Designing a minibinder for peptide deformylase

The target was peptide deformylase from Candidatus Portiera aleyrodidarum.

Target sequence: MKILKYPDKRLNIIAKPIKNINNNIKNLVFNMINTMYAHNGIGLAATQINKHIRIFVMDISKTYNQPLIIINPKYTFVNTKYKKVKEGCLSIPNYFEYIYRSINIIINAIDINGNNFIINAYGKIAQCIQHEIDHLNGKLLIDNLSKKHKG

Starting binder sequence: MKIVKAIAKSLRDDFPDFSDEDLAELARRYIERAKAAGFPGVESEESDTSIPLPHGSLEEWRAELEEIRRARQ

Folding the sequences together gives this model.
């Protein structure tokens, strides 16, 4: 699937929750996982492929065969600890930014079978989840930099 | 305490009709089930340990919350 690139305004559209996980959603998720792997990404939000629904996929394994599918995610901070981390984005090629991320979040979401699950996410997993949810909320890494430098 | 509170807060919007105490009890039960299933746990700061098992539907969680409420009476 084609990945939208900055400064495409469709990257700033806020995604909506889905009500039903049908065959169209299952096919979309399959194509998202393949697109993520084909571009050597560790995460991909539906926003980045011009689908404005609250779905993202991620895989931080070194084996590229353990994808995590996250639908209608919500998260809360466990504590007030943050870490400055380096992030890139498939929608902003050759751009990297240092950003502060919470080191520990609880995520509540739906899996591909429609079951709710909770993840206590640490470190890299927490970082990736926050990055992908920013996409679902229409926020890019470059938006944070512009606000920081202008502010 | 912080992890239990964070889980309970993540459930607030789905279960607005249950008390914080009931949500916290469900959160404690979830943590114990994750530990029993071999998930290394919520207090670990290891970068690759954060993938818990799926834990059922909102309908199942509501039924458990109703059981928790009844048990308090």
């Amino acid at each position: 699937m084609k990945i939208l690139k900055y400064p495409d305004k469709r990257l700033n559209i806020i995604a909506k929750p889905i009500k039903n996980i049908n065959n169209n959603i299952k096919n979309l998720v399959f194509n998202m996982i393949n697109t993520m792997y084909a571009h050597n990404g560790i995460g991909l939000a539906a926003t980045q492929i011009n689908k404005h629904i609250r779905i993202f996929v991620m895989d931080i394994s070194k084996t590229y065969n353990q994808p995590l599918i996250i639908i209608n995610p919500k998260y809360t901070f466990v504590n007030t600890k943050y870490k400055k981390v380096k992030e890139g984005c498939l929608s902003i090629p050759n751009y990297f930014e240092y950003i502060y991320r919470s080191i520990n979040i609880i995520i509540n979401a739906i899996d591909i079978n429609g079951n709710n699950f909770i993840i206590n996410a640490y470190g890299k997993i927490a970082q990736c989840i926050q990055h992908e949810i920013d996409h679902l909320n229409g926020k890019l890494l470059i938006d944070n930099l512009s606000k920081k430098h202008k502010g | 305490m912080k992890i239990v509170k964070a889980i309970a807060k993540s459930l607030r919007d789905d279960f607005p009709d249950f008390s914080d105490e009931d949500l916290a009890e469900l959160a404690r039960r979830y943590i114990e089930r994750a530990k029993a299933a071999g998930f290394p746990g919520v207090e670990s700061e290891e970068s690759d340990t954060s993938i818990p098992l799926p834990h059922g539907s909102l309908e199942e969680w509501r039924a458990e919350l109703e059981e928790i409420r009844r048990a308090r009476q």

All structures and binding effects described here, however plausible, were computed rather than measured.

Round 1 made S44D+S50D in a loop and the strand of the binder, where neither serine had known contacts because the starting design had no reliable pose. The pair ranked worse in the prediction. The variant also lacked a reliable pose, so no contact could explain the cost of the added negative charges.

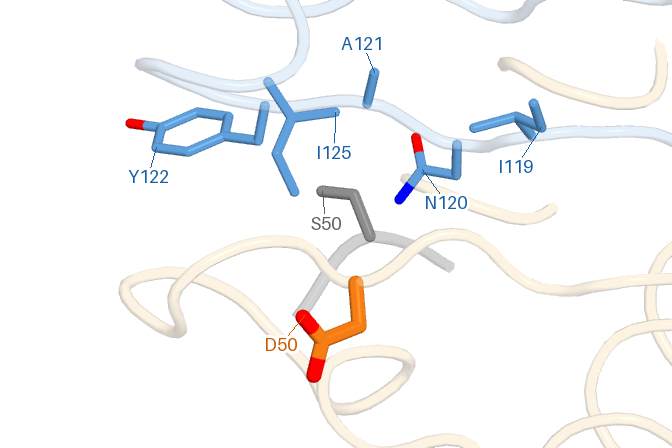
S50D near target I119, N120, A121, Y122 and I125, with the old side chain gray, the new one orange and target residues blue. Here and below, any dashes link polar atoms that lie close in one sampled model; the description keeps to bonds found in a majority of the models.

Round 2 returned to the starting design for F39Y, at a loop phenylalanine with no established partner. It was predicted to be neutral. The tyrosine made no steady contact with the target, suggesting that its hydroxyl had little to offer there.

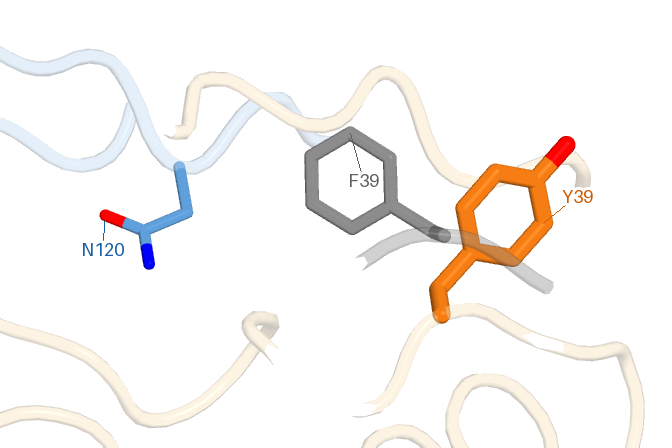
F39Y with target N120.

Round 3 tried K2Y+S57N, in the binder's first helix and a loop, again with no contacts to go on. The prediction was essentially unchanged, and the pose remained uncertain.

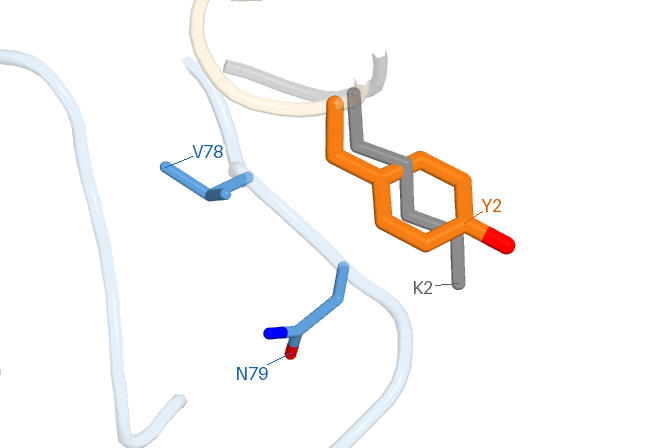
K2Y with target V78 and N79.

Round 4 combined Y30N+P54M, in the second helix and the strand, where neither old residue had a defined contact. The pair came out far ahead in the prediction and became the running best. The binder now had a credible pose, in which M54 formed a backbone hydrogen bond with the target's I118 and packed against it, while N30 made no lasting target contact. Proline lacks a backbone amide hydrogen, so replacing it may have let the binder's strand pair with the target's. Neither substitution was tested alone, however, so the credit belonged to the pair.

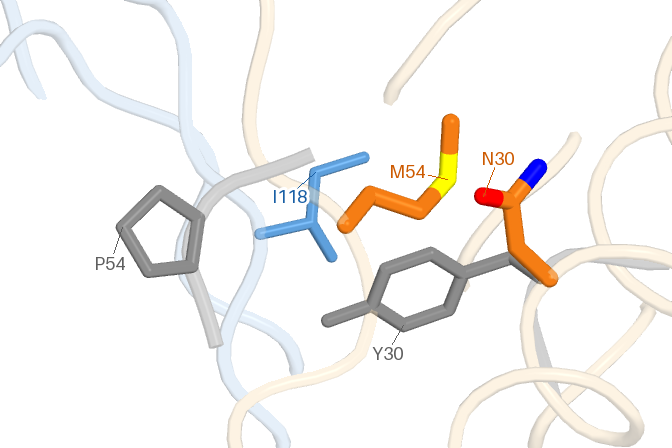
P54M+Y30N with target I118, in an overlay of the two designs.

Round 5 made K9F+L11D in the first helix, where K9 had rested against the target's T76 and L11 against its I118. This was predicted to be strongly deleterious, and the pose became unreliable. A charged aspartate beside a hydrophobic isoleucine was a plausible cause, though the phenylalanine could also have contributed.

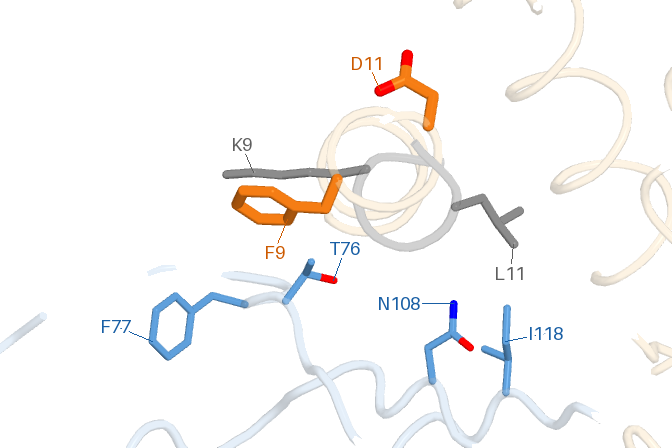
K9F+L11D overlaid on the earlier pose, with target T76, F77, N108 and I118.

Round 6 tested S47E+L53F. The loop residue S47 had grazed the target's Y122, G123 and K124, while L53, in the strand, had a backbone hydrogen bond to the target's I118 and packed against its N120. The variant ranked far worse. E47 brushed only Y122, and F53 kept the backbone bond but packed on I118 instead of N120. Either change could have disturbed the fit.

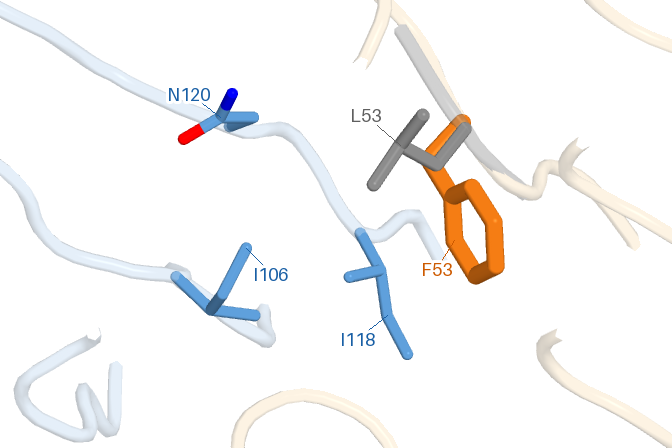
L53F with target I106, I118 and N120.

Round 7 introduced L58I in the third helix, where the leucine had leaned on the target's N116. It was predicted to weaken binding. Isoleucine kept that contact, but others shifted. Binder S44 gained a backbone hydrogen bond to target N120 and binder E46 packed on target Y122, while binder D48 and W61 lost their packing on target K124 and F117, respectively. Any cost therefore seemed indirect.

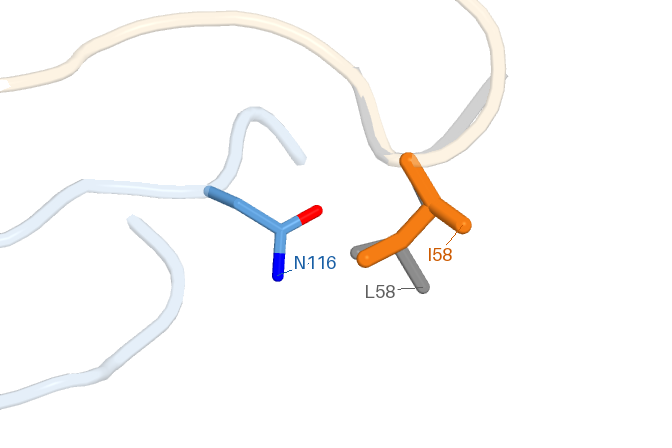
L58I with target N116.

In round 8, I7E replaced a first-helix isoleucine that had lain against the target's I106 and I118. The design fell far behind in the prediction and had no dependable pose. Burying a carboxylate against hydrophobic side chains strips it of water without supplying a partner, which probably explained the loss.

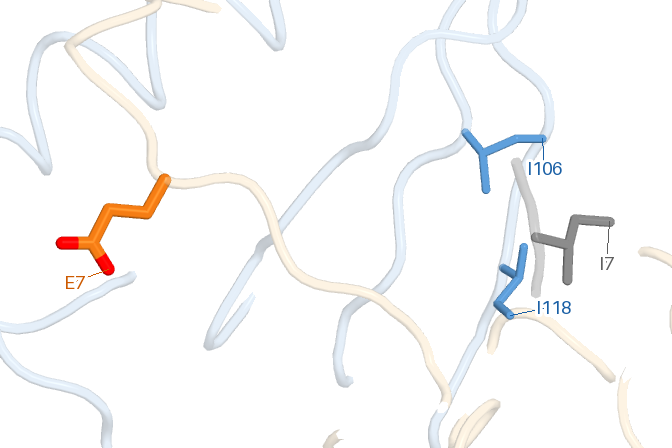
I7E overlaid on the earlier pose, with target I106 and I118.

Round 9 tried L53F alone, at the leucine that had bonded to the backbone of target I118 and packed on target N120. It was predicted to weaken binding greatly. The ring again packed on I118, while binder I51 lost its backbone hydrogen bond to target N120 and binder D48 its packing on target K124. The bulkier side chain may have pried the neighboring strand pairing apart, and it could have accounted for round 6 by itself.

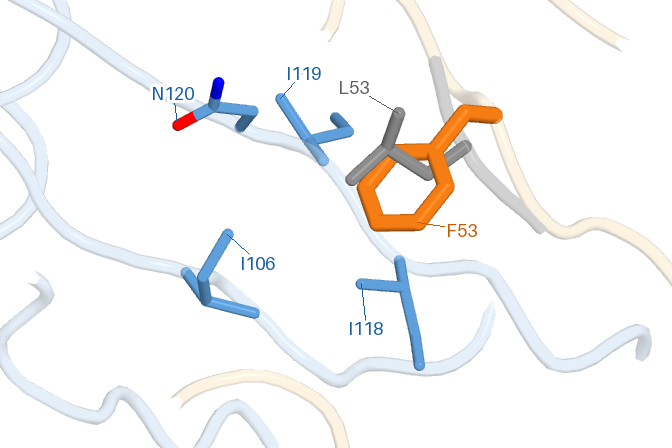
L53F with target I106, I118, I119 and N120.

Round 10 made I3T in the first helix, where the isoleucine had only skimmed the target's V78, I106, N120 and Y122. The substitution was predicted to be beneficial and joined Y30N+P54M in the running best. Threonine still lightly touched all but Y122, so the contacts did not explain the gain. A smaller, more polar residue may simply have suited this edge of the interface.

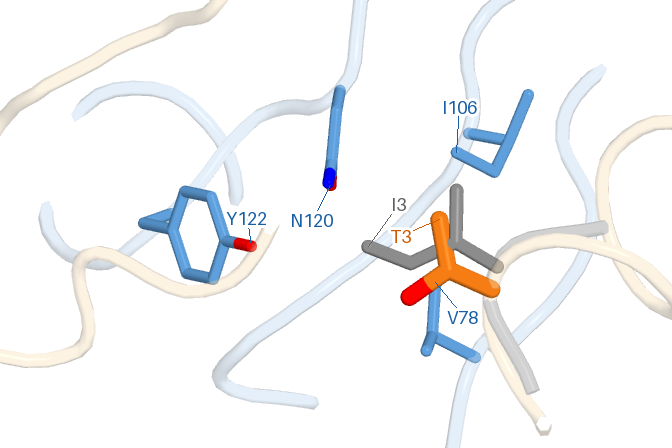
I3T with target V78, I106, N120 and Y122.

Round 11 paired D14L+M54S. In the first helix, D14 had formed a salt bridge with the target's K74 and a hydrogen bond with its N108, while M54 had held target I118 through backbone bonding and packing. The result ranked far worse. S54 kept both kinds of contact, but L14 merely grazed target N108 and N116. Losing the polar interactions was a likely cost, although serine's smaller size could also have mattered.

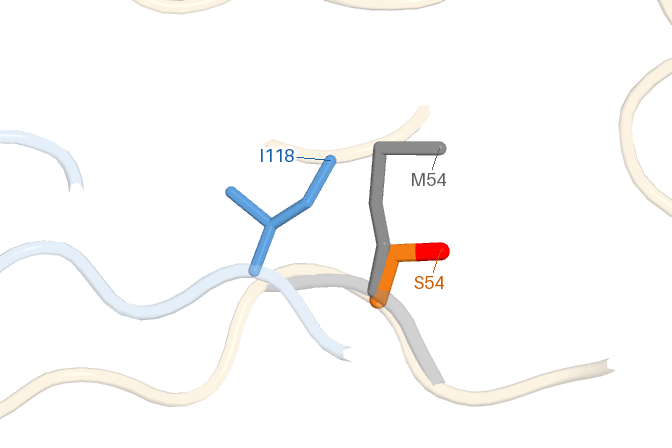
M54S with target I118.

Round 12 tested K2R+I51M. Binder K2 had brushed the target's V78 and N79, and I51, in the strand, had a backbone hydrogen bond to target N120 and packed on target Y122. The pair came out behind in the prediction. R2 settled against V78, but M51 had no steady target contact, so the loosened strand may have outweighed any gain.

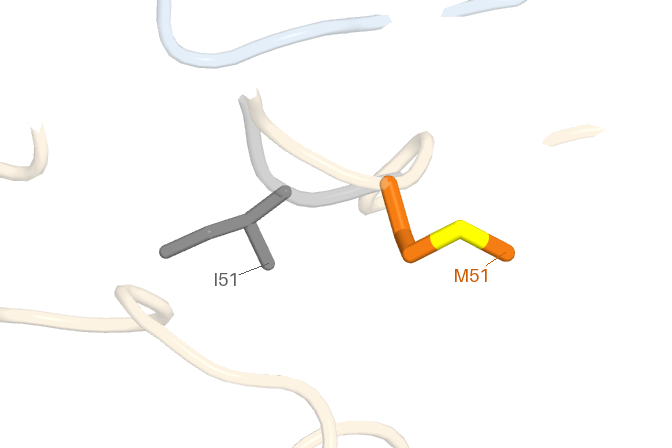
I51M in an overlay of the two designs, with no target residue close enough to be drawn.

Round 13 made I51Y+M54D, changing the strand residues that had engaged the target's N120 and Y122, and its I118, respectively. The prediction was far worse, and no trustworthy pose remained. Aspartate is a poor strand former and an awkward neighbor for isoleucine, and tyrosine added bulk, so either may have broken the pairing.

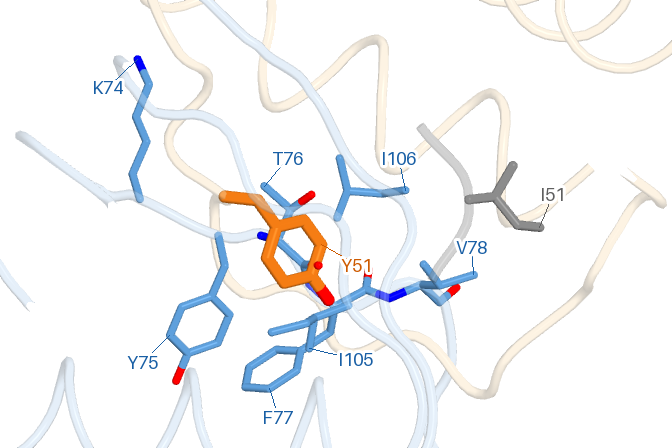
I51Y overlaid on the earlier pose, with target residues including K74, T76, V78 and I106.

Round 14 revisited L58I, now alongside T3, with the leucine still resting on the target's N116. This time it was predicted to be neutral and was not kept. Isoleucine preserved the contact, suggesting that the penalty in round 7 depended on context or reflected variation between predictions.

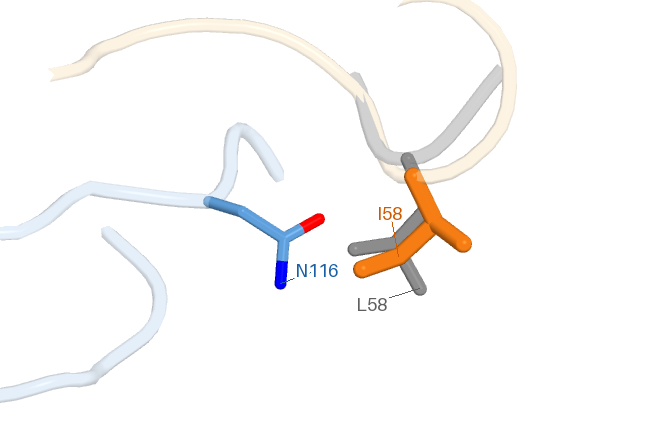
L58I with target N116.

Round 15 combined S50L+M54S in the strand, where S50 had packed on the target's I125 and M54 had bonded to and packed on its I118. The pair was predicted to be highly deleterious. L50 touched target I119 as well as I125, and S54 retained its contacts, leaving no obvious explanation. M54S had now appeared in two poor variants, hinting that methionine's longer side chain mattered, but it was never isolated.

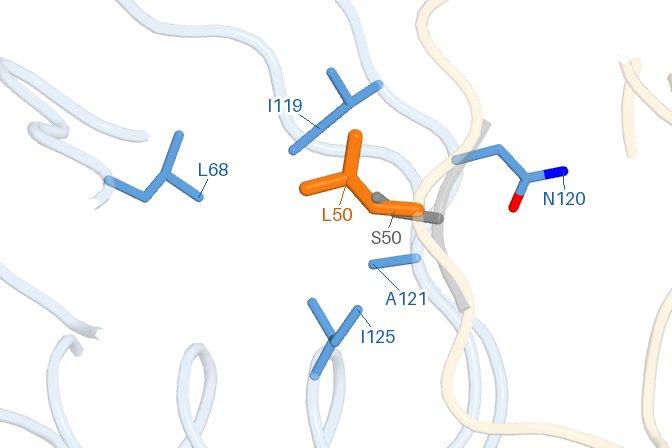
S50L with target L68, I119, N120, A121 and I125.

Round 16 tried I51M+P52N. Binder I51 had engaged the target's N120 and Y122, and its neighbor P52 had lightly touched target I118 and I119. The design ranked far worse. N52 packed on I119 and M51 kept the backbone bond to N120, but the packing on Y122 vanished, as did a backbone hydrogen bond from binder E43 to Y122. A weaker hold on that tyrosine, or the loss of proline's rigidity, may have been responsible.

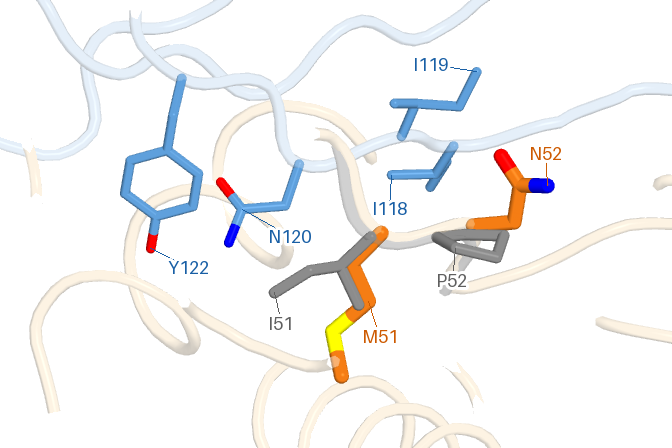
I51M+P52N with target I118, I119, N120 and Y122.

Round 17 made the single substitution I51L, at the isoleucine that had bonded to target N120 and packed on target Y122. It was predicted to weaken binding. Leucine only grazed target I119. Binder I7 gained packing on target I118, but binder E43 lost its bond to target Y122, and binder D48 lost its hydrogen bond and packing with target K124. Isoleucine branches next to the backbone, which favors strands, and moving that branch may have loosened both the strand and the preceding loop.

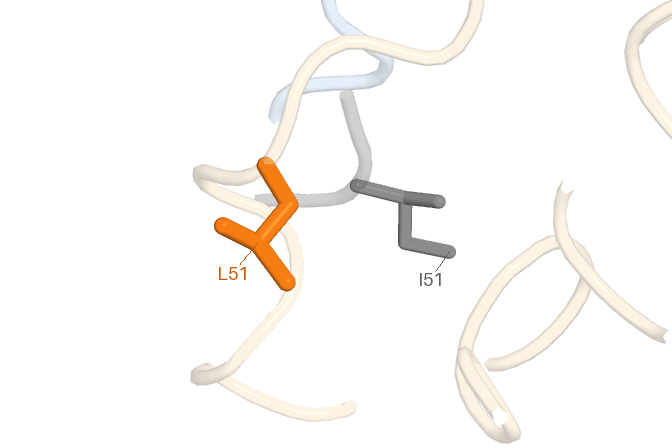
I51L in an overlay of the two designs, with no target residue close enough to be drawn.

Round 18 made the reverse exchange, L11I, at the helix leucine that had packed on the target's I118. It came out far behind in the prediction. I11 made only slight contact with target N108 and I118. Binder I7 gained packing on I118 and binder S10 a backbone hydrogen bond to target K74. However, binder D14 lost its hydrogen bond to N108, binder E45 its salt bridge with target K81, and binder D48 its hydrogen bond to the backbone of target K124. The different branching probably shifted how the helix sat.

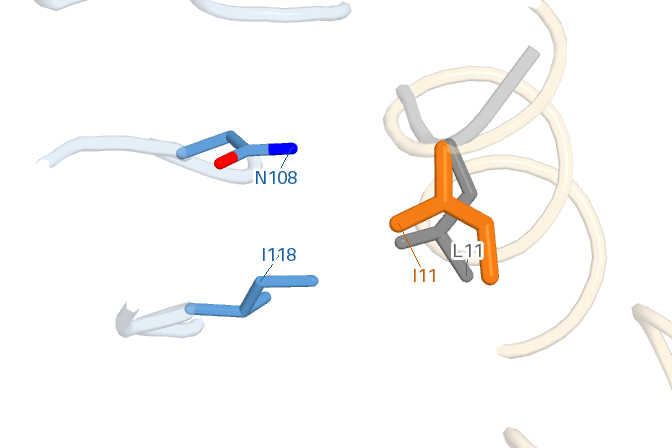
L11I with target N108 and I118.

Round 19 tested I51F, again replacing the isoleucine that had held target N120 and Y122. The prediction ranked it worse. F51 kept the backbone bond and packed on both residues, and binder S50 gained packing on target A121, so the contacts did not explain the decline. Like every replacement tried here, phenylalanine lacked isoleucine's branch beside the backbone.

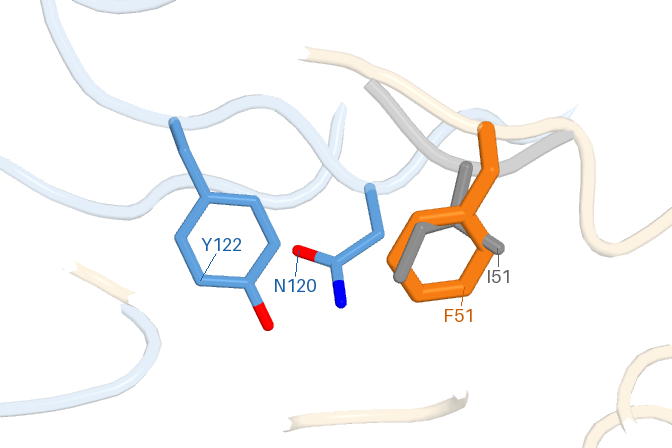
I51F with target N120 and Y122.

The best design overall carried I3T+Y30N+P54M. It ranked far better than the start and had a confidently predicted interface.

Final binder sequence: MKTVKAIAKSLRDDFPDFSDEDLAELARRNIERAKAAGFPGVESEESDTSIPLMHGSLEEWRAELEEIRRARQ

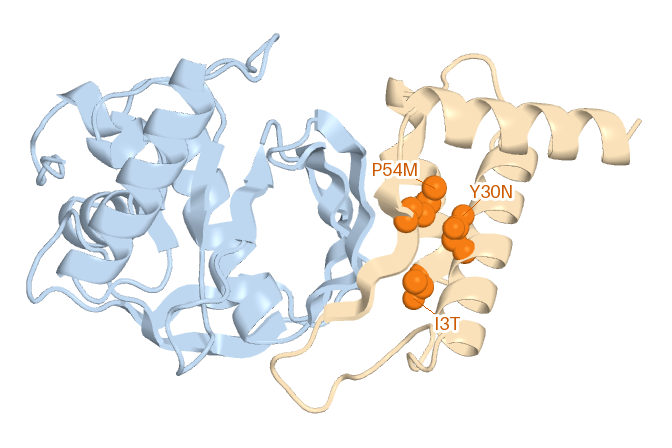
The final complex, with the target pale blue, the binder pale orange and side chains that differed from the start as orange spheres.

Against this target, the predictions favored a binder strand paired with the target's strand from N116 to Y122, through the backbones of binder T49, I51, L53, M54 and G56. The preferred side chains were isoleucine at binder position 51, against target Y122, leucine rather than phenylalanine at 53, and methionine at 54, although that position was only changed in combination.

In the binder's first helix, the predictions favored hydrophobic I7 and L11 over the target's I106 and I118, threonine over isoleucine at the peripheral position 3, and probably an acidic D14 for the target's K74 and N108. Other modelled supports, never varied, included the salt bridges from binder D13 and E45 to target K74 and K81, binder D48 on target K124, binder H55 bonding to target D111, and binder W61 across target N116 to I118. The predictions argued against placing charge on the hydrophobic patch, enlarging binder positions 51 and 53, and treating leucine and isoleucine as interchangeable at 11 and 51.